# Reshaping a helical minibinder against a Neisseria periplasmic protein

A phenylalanine set in a loop, just after a proline, marks one side of the binding site on this periplasmic protein from Neisseria. The other side is a helix lined with leucine, isoleucine and methionine. An 89-residue minibinder of four helices spanned both.

Target sequence: MPVNQKATAAQQSRTRQPPQDKTMKKLILTLCLTAAAATSAAASDEGRIAALEARIADLEYRIAALEARIADLEYRIAVLERNGNTAYRPNRSVYVCSITPFQKTFEAADNNEGLARSKVRRACNAETSAMFCEDRDIRCKRFD

Starting binder: MSEEERQRLRRILLRVLLLLAEELKKKTDPAYDPEIEKFKSVVRRKLEGPEVSEEEAEELADAFVKMVKMIGVTEEEFEEIVEEVKKKL

Here is the predicted structure of the unmutated complex.
Amino acid sequence: MPVNQKATAAQQSRTRQPPQDKTMKKLILTLCLTAAAATSAAASDEGRIAALEARIADLEYRIAALEARIADLEYRIAVLERNGNTAYRPNRSVYVCSITPFQKTFEAADNNEGLARSKVRRACNAETSAMFCEDRDIRCKRFD
Amino acid sequence: MSEEERQRLRRILLRVLLLLAEELKKKTDPAYDPEIEKFKSVVRRKLEGPEVSEEEAEELADAFVKMVKMIGVTEEEFEEIVEEVKKKL
Repeated sequence: MPVNQKATAAQQSRTRQPPQDKTMKKLILTLCLTAAAATSAAASDEGRIAALEARIADLEYRIAALEARIADLEYRIAVLERNGNTAYRPNRSVYVCSITPFQKTFEAADNNEGLARSKVRRACNAETSAMFCEDRDIRCKRFD
Repeated sequence: MSEEERQRLRRILLRVLLLLAEELKKKTDPAYDPEIEKFKSVVRRKLEGPEVSEEEAEELADAFVKMVKMIGVTEEEFEEIVEEVKKKL
């Protein structure tokens, strides 16, 4: 059953835009199915594979929803932690931390170096993955 | 589907990710080679192990997708990469 595509169709005409995660995962899955078919004597379980693809897509949607709720909770916790940290003493130092995977800089500042590092790591993980956001690659500089 | 067939599909996924990453490296700025090679190294290490969990496979697929976005590959360029890999299957 076709879904209303008015706005989506106009957006899909732009071939210069970055690919969507769903489109990329769909293409990757298609390659995997092609590779499996090429090696298999089990001629095809295309119906079963399509059902598995649908379940994977549903699970990915549910995981994304849970990740959004986790991010909201982390934000709320960070606000509570900041209130506790700032009540400690007047702080004249600022730490600016950064990491530059894929030639893109993720940067954050905080009076507490650990919090600045944590902010950078979260920003990096949100757009890349943990393997590119290692603590040893985060550089921090203190400013008084 | 059997657990053995699920393990087979996960390993096929990881091999496909290696092929995609190699093609990505050929078609993008060499400045991204260190990150792409790190991704390939992580995937190879998982393939050399005894089992690939569903969580590990999903994390690696997600990492690849995010890497493509960070490099700034367009939809058309990604489709070309996929077509090149398809020829090698």

Nothing here was measured: the structures were computed, and every statement about binding was inferred from them.

At the start, binder helices 2 and 3 surrounded that phenylalanine, target Phe102, while helices 1, 3 and 4 met the target helix from Met24 to Ala36. Each design added swaps to the running best, initially the starting binder, and was compared with it. Swaps always refer to binder positions.

## D33H/R45E/V82A

D33H/R45E/V82A left predicted binding about the same, and the running best stood. Positions 33 and 45, in binder helix 2, had no lasting target contact before or after. In helix 4, Val82 had rested against target Leu27 and Leu31, whereas the shorter alanine only grazed Leu31. This hydrophobic contact apparently had some slack.

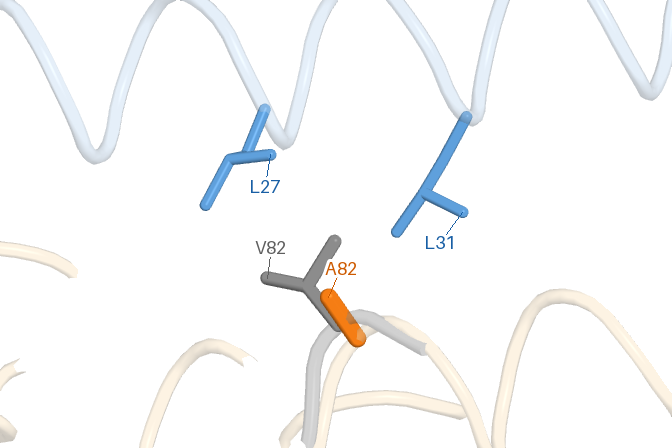
V82A beside target Leu27 and Leu31, with the old side chain gray, the new one orange and target residues blue. These views use one predicted model apiece and draw its polar contacts as dashes; the description keeps to bonds found in a majority of the models.

## L20S/A31L

With L20S/A31L, the modelled interaction hardly changed, and neither swap was kept. Leu20 in binder helix 1 had lain against target Ile28 and Leu31; the small, polar serine gave up most of that contact. At binder position 31, in helix 2, leucine merely brushed target Gln103, as alanine had. The contacts do not explain why losing Leu20 cost so little.

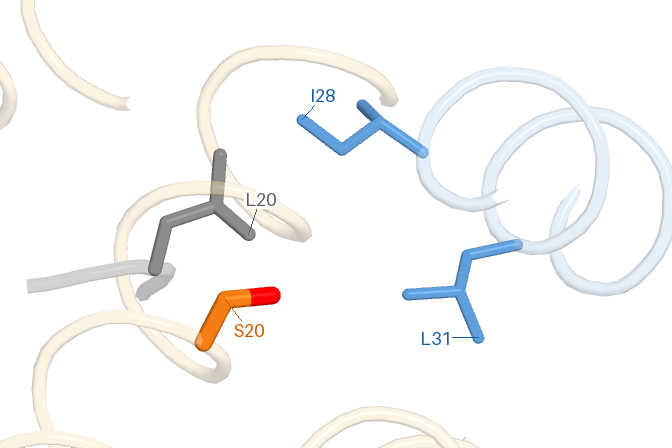
L20S with target Ile28 and Leu31.

## T74S/K86R

The T74S/K86R design was an equally good predicted binder and did not displace the running best. Serine in the binder loop met target Arg16 just as threonine had. In helix 4, arginine replaced lysine against target Leu31, probably because both offer a long hydrocarbon stem beneath their charge.

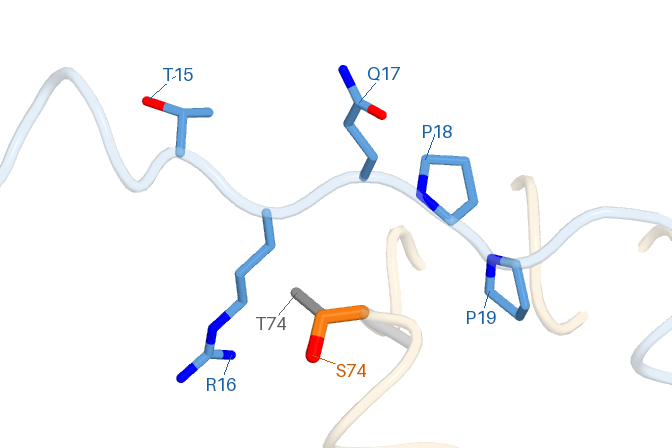
T74S beside the target stretch from Thr15 to Pro19.

## V42L/T74E

V42L/T74E was predicted to bind more weakly and was set aside. Leucine at position 42 in binder helix 2 preserved the contact with target Met131. Glu74 might have paired with target Arg16, but only skimmed it and its neighbours. Binder Lys66 also lost its hydrogen bonds to the backbone of target Asn125 and Thr128, a plausible cost that cannot be assigned to either swap alone.

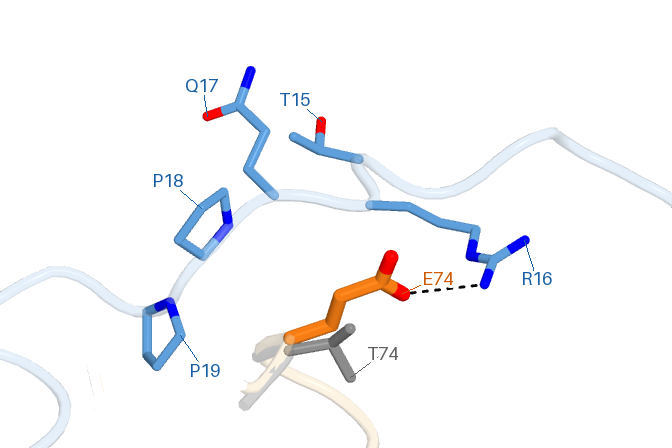
T74E with target Arg16, Gln17, Pro18 and Pro19.

## E35N/D62A/M70K

The modelled interaction got weaker with E35N/D62A/M70K, which was discarded. Asn35 in binder helix 2 retained glutamate's hydrogen bond to the backbone of target Phe102. In helix 3, Ala62 gave up a salt bridge to target Lys25, and Lys70 gained one to target Glu127 but lost methionine's contact with Phe106. Binder Lys38 and Lys66 each shed a hydrogen bond to the target backbone. The new charge pair seemingly could not repay these losses.

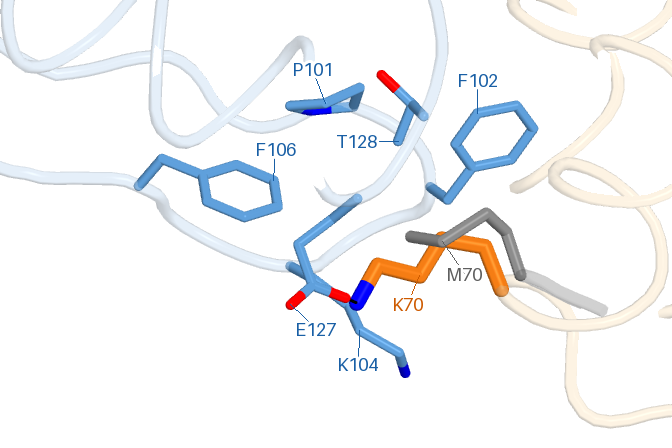
M70K among target Phe102, Lys104, Phe106, Glu127 and Thr128.

## V16F/M70E

V16F/M70E gave a poorer predicted binder and was dropped. The complex could not be modelled reliably, so its new contacts are unknown. Val16 in binder helix 1 had fitted against target Leu31 and Cys32, where phenylalanine may be too large. Glu70 would bring a negative charge near target Glu127 and the rings of Phe102 and Phe106.

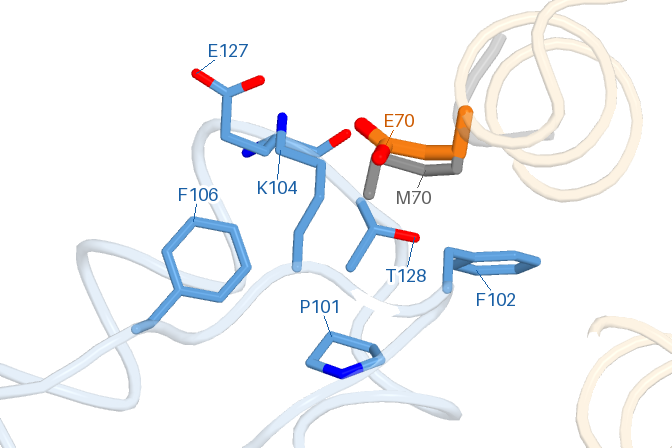
M70E with target Phe102, Lys104, Phe106 and Glu127.

## F39Y/K46F/V52I

Predicted binding held steady with F39Y/K46F/V52I, leaving the running best in place. Tyrosine at position 39 in binder helix 2 kept an aromatic ring against target Met131, so the added hydroxyl seemed tolerable. Position 46 and loop position 52 stayed clear of the target.

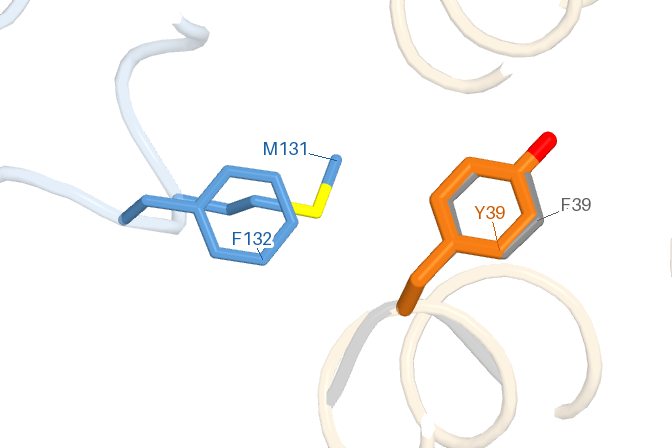
F39Y near target Met131 and Phe132, with the old binder laid onto the new pose.

## Y32H/E79F

Y32H/E79F was expected to be a weaker binder and went no further. Tyr32 in binder helix 2 had covered target Phe102 and Gln103; the smaller histidine reached only Phe102. In helix 4, Phe79 settled against target Thr23 and Leu27, which glutamate had largely missed. Binder Val65 lost target Lys25, however, and binder Lys66 lost its hydrogen bond to target Thr128. Together, the losses may have outweighed the added hydrophobic contact.

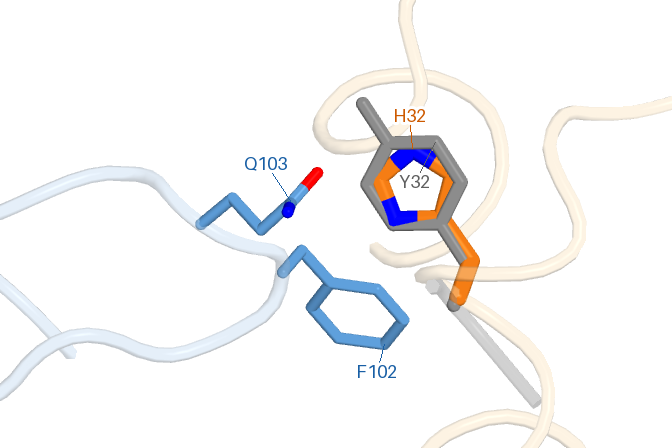
Y32H beside target Phe102 and Gln103.

## E35Y/T74V/E75I

The E35Y/T74V/E75I design was predicted to bind more weakly and was not retained. Its placement on the target was uncertain. Binder Glu35 had lain against target Phe102 and Phe132 while hydrogen-bonding to the Phe102 backbone, an arrangement a bulky tyrosine might disturb. Binder Thr74 had met target Arg16, and Glu75, at the start of helix 4, had made a backbone hydrogen bond with target Gln17. Valine and isoleucine made this end of the binder less polar, but the cause remained unresolved.

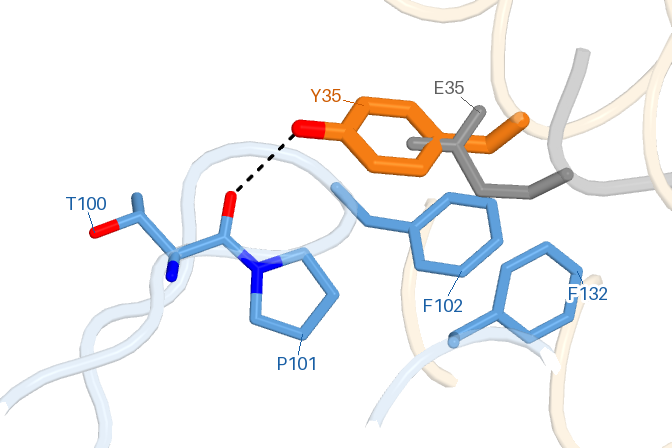
E35Y with target Thr100, Pro101, Phe102 and Phe132.

## M1K/K38F/V68A

M1K/K38F/V68A made the modelled interaction much weaker and was rejected. No dependable complex emerged, leaving only the old contacts as clues. Lys38 in binder helix 2 had formed a salt bridge with target Glu134 and a hydrogen bond to the Met131 backbone, neither of which a phenylalanine side chain can supply. The other swaps altered hydrophobic contacts, between binder Met1 and target Leu52 and between binder Val68 and target Met24.

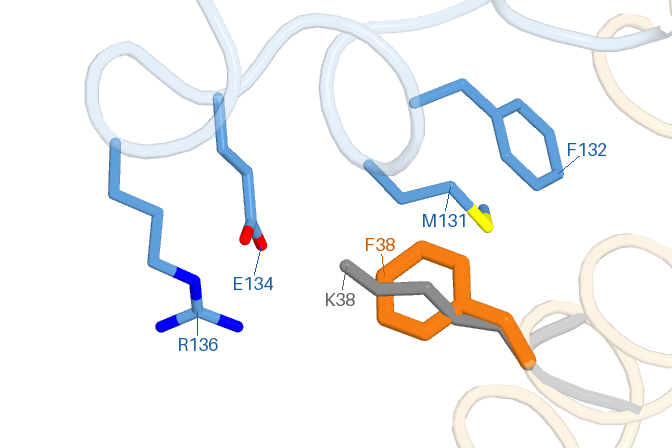
K38F near target Met131, Phe132, Glu134 and Arg136, with the variant laid onto the earlier design's pose.

## L13Y/I71Y

L13Y/I71Y produced a far poorer predicted binder, so the running best remained. Leu13 in binder helix 1 had touched target Cys32, and Ile71 in helix 3 had touched target Phe102. Large, hydroxyl-tipped rings may have crowded either site, although the modelled complex was too uncertain to show this.

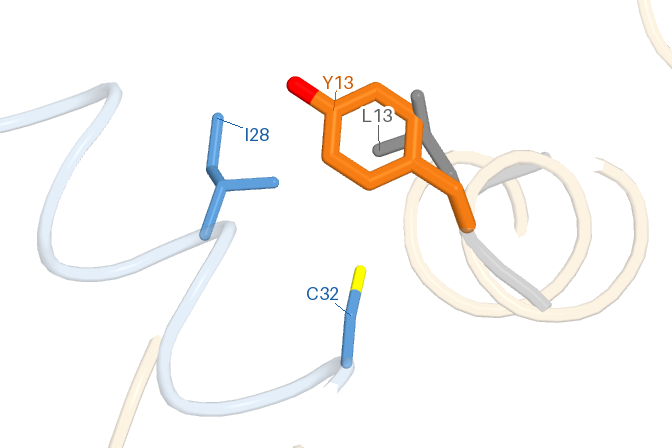
L13Y near target Ile28 and Cys32, with the variant laid onto the earlier design's pose.

## E54W/E58A/V65I

E54W/E58A/V65I was predicted to bind more tightly and became the running best. All three swaps lay in binder helix 3. Glu54 had made no lasting contact, but tryptophan reached target Leu59. Ala58, like glutamate, only brushed target Ile63. Ile65 kept valine's contacts with target Met24 and Lys25 and exchanged Asp21 for Ile28. The extra hydrophobic contact probably helped, even though the salt bridge from binder Asp62 to target Lys25 disappeared.

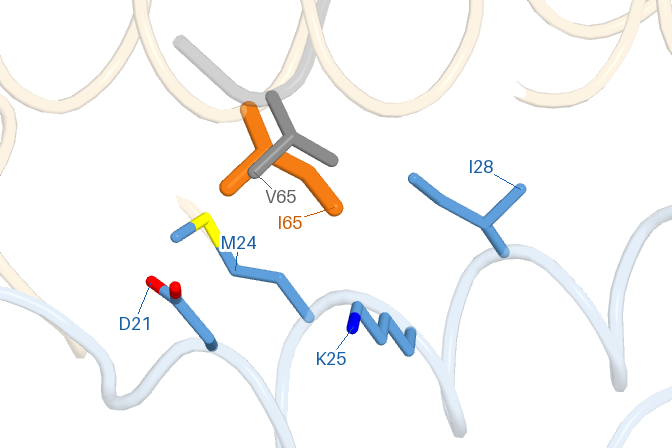
V65I with target Asp21, Met24, Lys25 and Ile28.

## A61L/T74S/L89M

The modelled interaction got stronger with A61L/T74S/L89M, and this design took over as the running best. Leucine at position 61 in binder helix 3 reached target Ile28, which alanine had not. Ser74 still met target Arg16, and the terminal Met89 matched leucine's contacts with target Leu31, Thr34 and Ala35. Binder Ala31 and Tyr32 also settled against target Gln103. Leu61 was the likeliest contributor, though it was never tested alone.

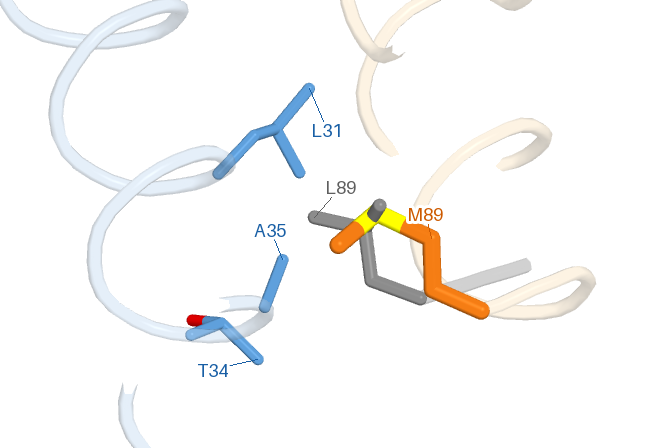
L89M beside target Leu31, Thr34 and Ala35.

## I12V/S74T

I12V/S74T made little difference to predicted binding and was not carried forward. In binder helix 1, the shorter Val12 kept target Cys32 but lost Ala36. Threonine, restored at position 74, again met target Arg16, suggesting that either small hydroxyl-bearing residue suited this loop.

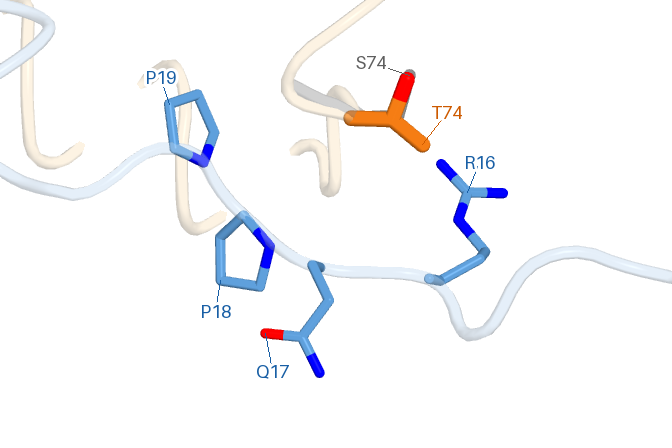
S74T with target Arg16, Gln17, Pro18 and Pro19.

## L13E/I65F/M70D

L13E/I65F/M70D was expected to be a much weaker binder and was discarded. Binder Glu13 still touched target Cys32, but placed a charge on a nonpolar surface. Phe65 kept isoleucine's contacts and added target Ile28. Asp70 hydrogen-bonded to target Thr128 and still met Phe102, yet lost methionine's contacts with Lys104, Phe106 and Glu127. Binder Trp54 also left target Leu59. Like lysine and glutamate before it, aspartate seemed a poor substitute for Met70, though each came with other swaps.

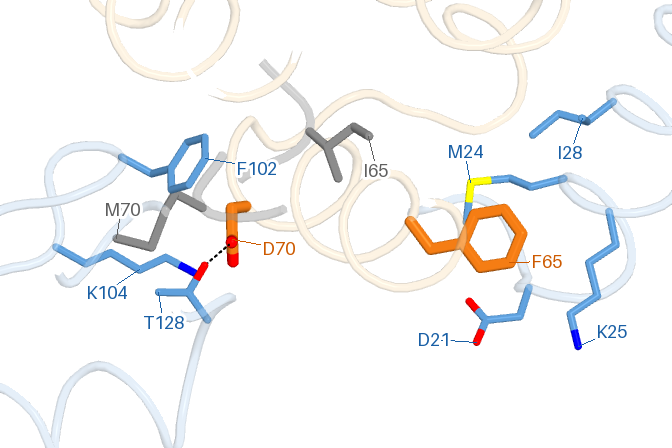
M70D and I65F with target Asp21, Met24, Lys25, Ile28, Phe102, Lys104 and Thr128.

## L17N/L20G/F78D

Predicted binding became far weaker with L17N/L20G/F78D, which was dropped. The binder could not be placed with any certainty. Its Leu17 had grazed target Ile28, its Leu20 had met Ile28 and Leu31, and its Phe78, in helix 4, had covered Met24, Leu27 and Ile28. The swaps stripped hydrophobic side chains from one patch and may also have destabilized the binder's helices. Since serine had been tolerated at position 20, losing that leucine was unlikely to be the whole explanation.

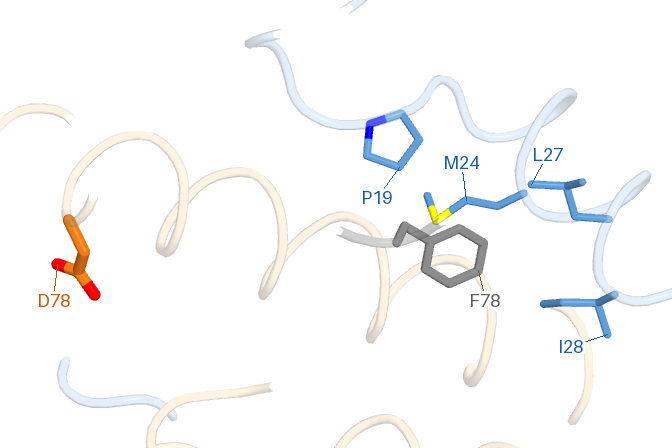
F78D near target Pro19, Met24, Leu27 and Ile28, with the variant laid onto the earlier design's pose.

## R6E/A31I

R6E/A31I was a better predicted binder and became the running best. Arg6 in binder helix 1 had made no lasting contact; with the charge reversed, Glu6 formed a salt bridge to target Arg55. Binder Ile31 presented a larger side chain to target Gln103 than alanine had. Either swap could have helped, and the gain came despite binder Asp62 now lying near the like-charged target Glu60.

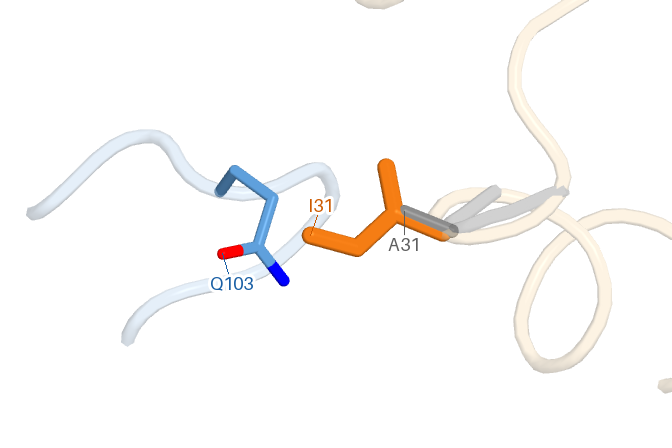
A31I beside target Gln103.

## D33Y/K46H/V52I

With D33Y/K46H/V52I, expected binding was essentially unchanged, and the running best was retained. None of these binder positions engaged the target, before or after. Binder Met70 lost its contact with target Phe106 and its backbone hydrogen bond to Lys104 without evident cost, so those details alone were probably not decisive.

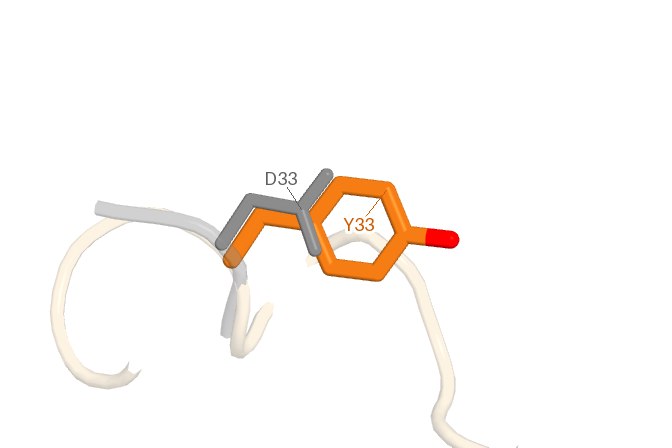
D33Y, with no target residue close enough to be drawn.

## E59M/K66Q/V68F

E59M/K66Q/V68F, all in binder helix 3, was predicted to bind more weakly and was not kept. Met59, like glutamate, only skimmed target Ile63. Gln66 still touched target Thr128, but lost lysine's hydrogen bond to its backbone and the contact with Glu127. Phe68 met target Met24 as valine had, while neighbouring binder Lys69 lost that contact. A new salt bridge from binder Lys38 to target Asp137 apparently did not compensate.

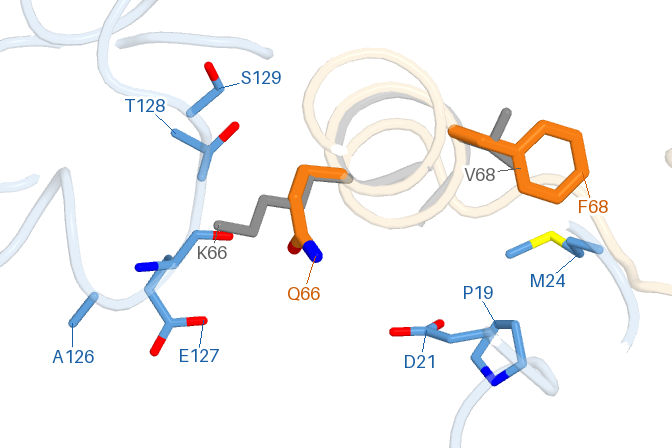
K66Q and V68F with target Asp21, Met24, Glu127 and Thr128.

## The resulting design

The best design overall carried R6E/A31I/E54W/E58A/A61L/V65I/T74S/L89M. It was expected to be a much stronger binder than the start, and its interface was modelled with confidence.

Final binder: MSEEEEQRLRRILLRVLLLLAEELKKKTDPIYDPEIEKFKSVVRRKLEGPEVSWEEAAELLDAFIKMVKMIGVSEEEFEEIVEEVKKKM

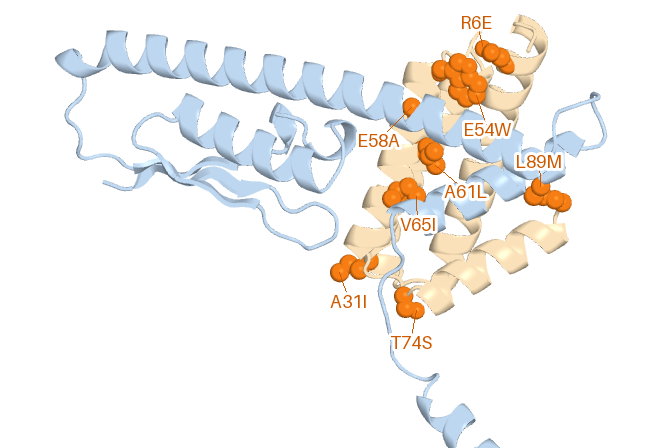
The whole final complex, with the target pale blue, the binder pale orange and side chains that differ from the start as orange spheres.

## What this target wants from a binder

Because swaps came in groups, the preferences at single positions are inferences. Along the target helix bearing Met24, Leu27, Ile28, Leu31 and Cys32, the predictions favor hydrophobic coverage: aliphatic binder residues at 13, 16, 61, 65 and 68, and phenylalanine at 78. They also favor reaching the target's Leu52 to Leu59 stretch, with binder Trp54 for nonpolar contact and Glu6 to pair with target Arg55.

Around target Phe102, the predictions favor keeping binder Tyr32, Met70 and Ile71, with Glu35 hydrogen-bonding to the target backbone and Ile31 against target Gln103. Binder Lys38 and Lys66 suit the nearby loop, where they reach target Glu134 and the backbone of Met131 and Thr128. Serine or threonine suits binder position 74, beside target Arg16.

The predictions disfavor charges at binder positions 13, 70 and 78, and larger aromatic replacements at already occupied sites such as 13, 16, 35, 38, 65, 68 and 71. Swaps at positions 33, 45, 46 and 52, away from the target, offered no predicted gain.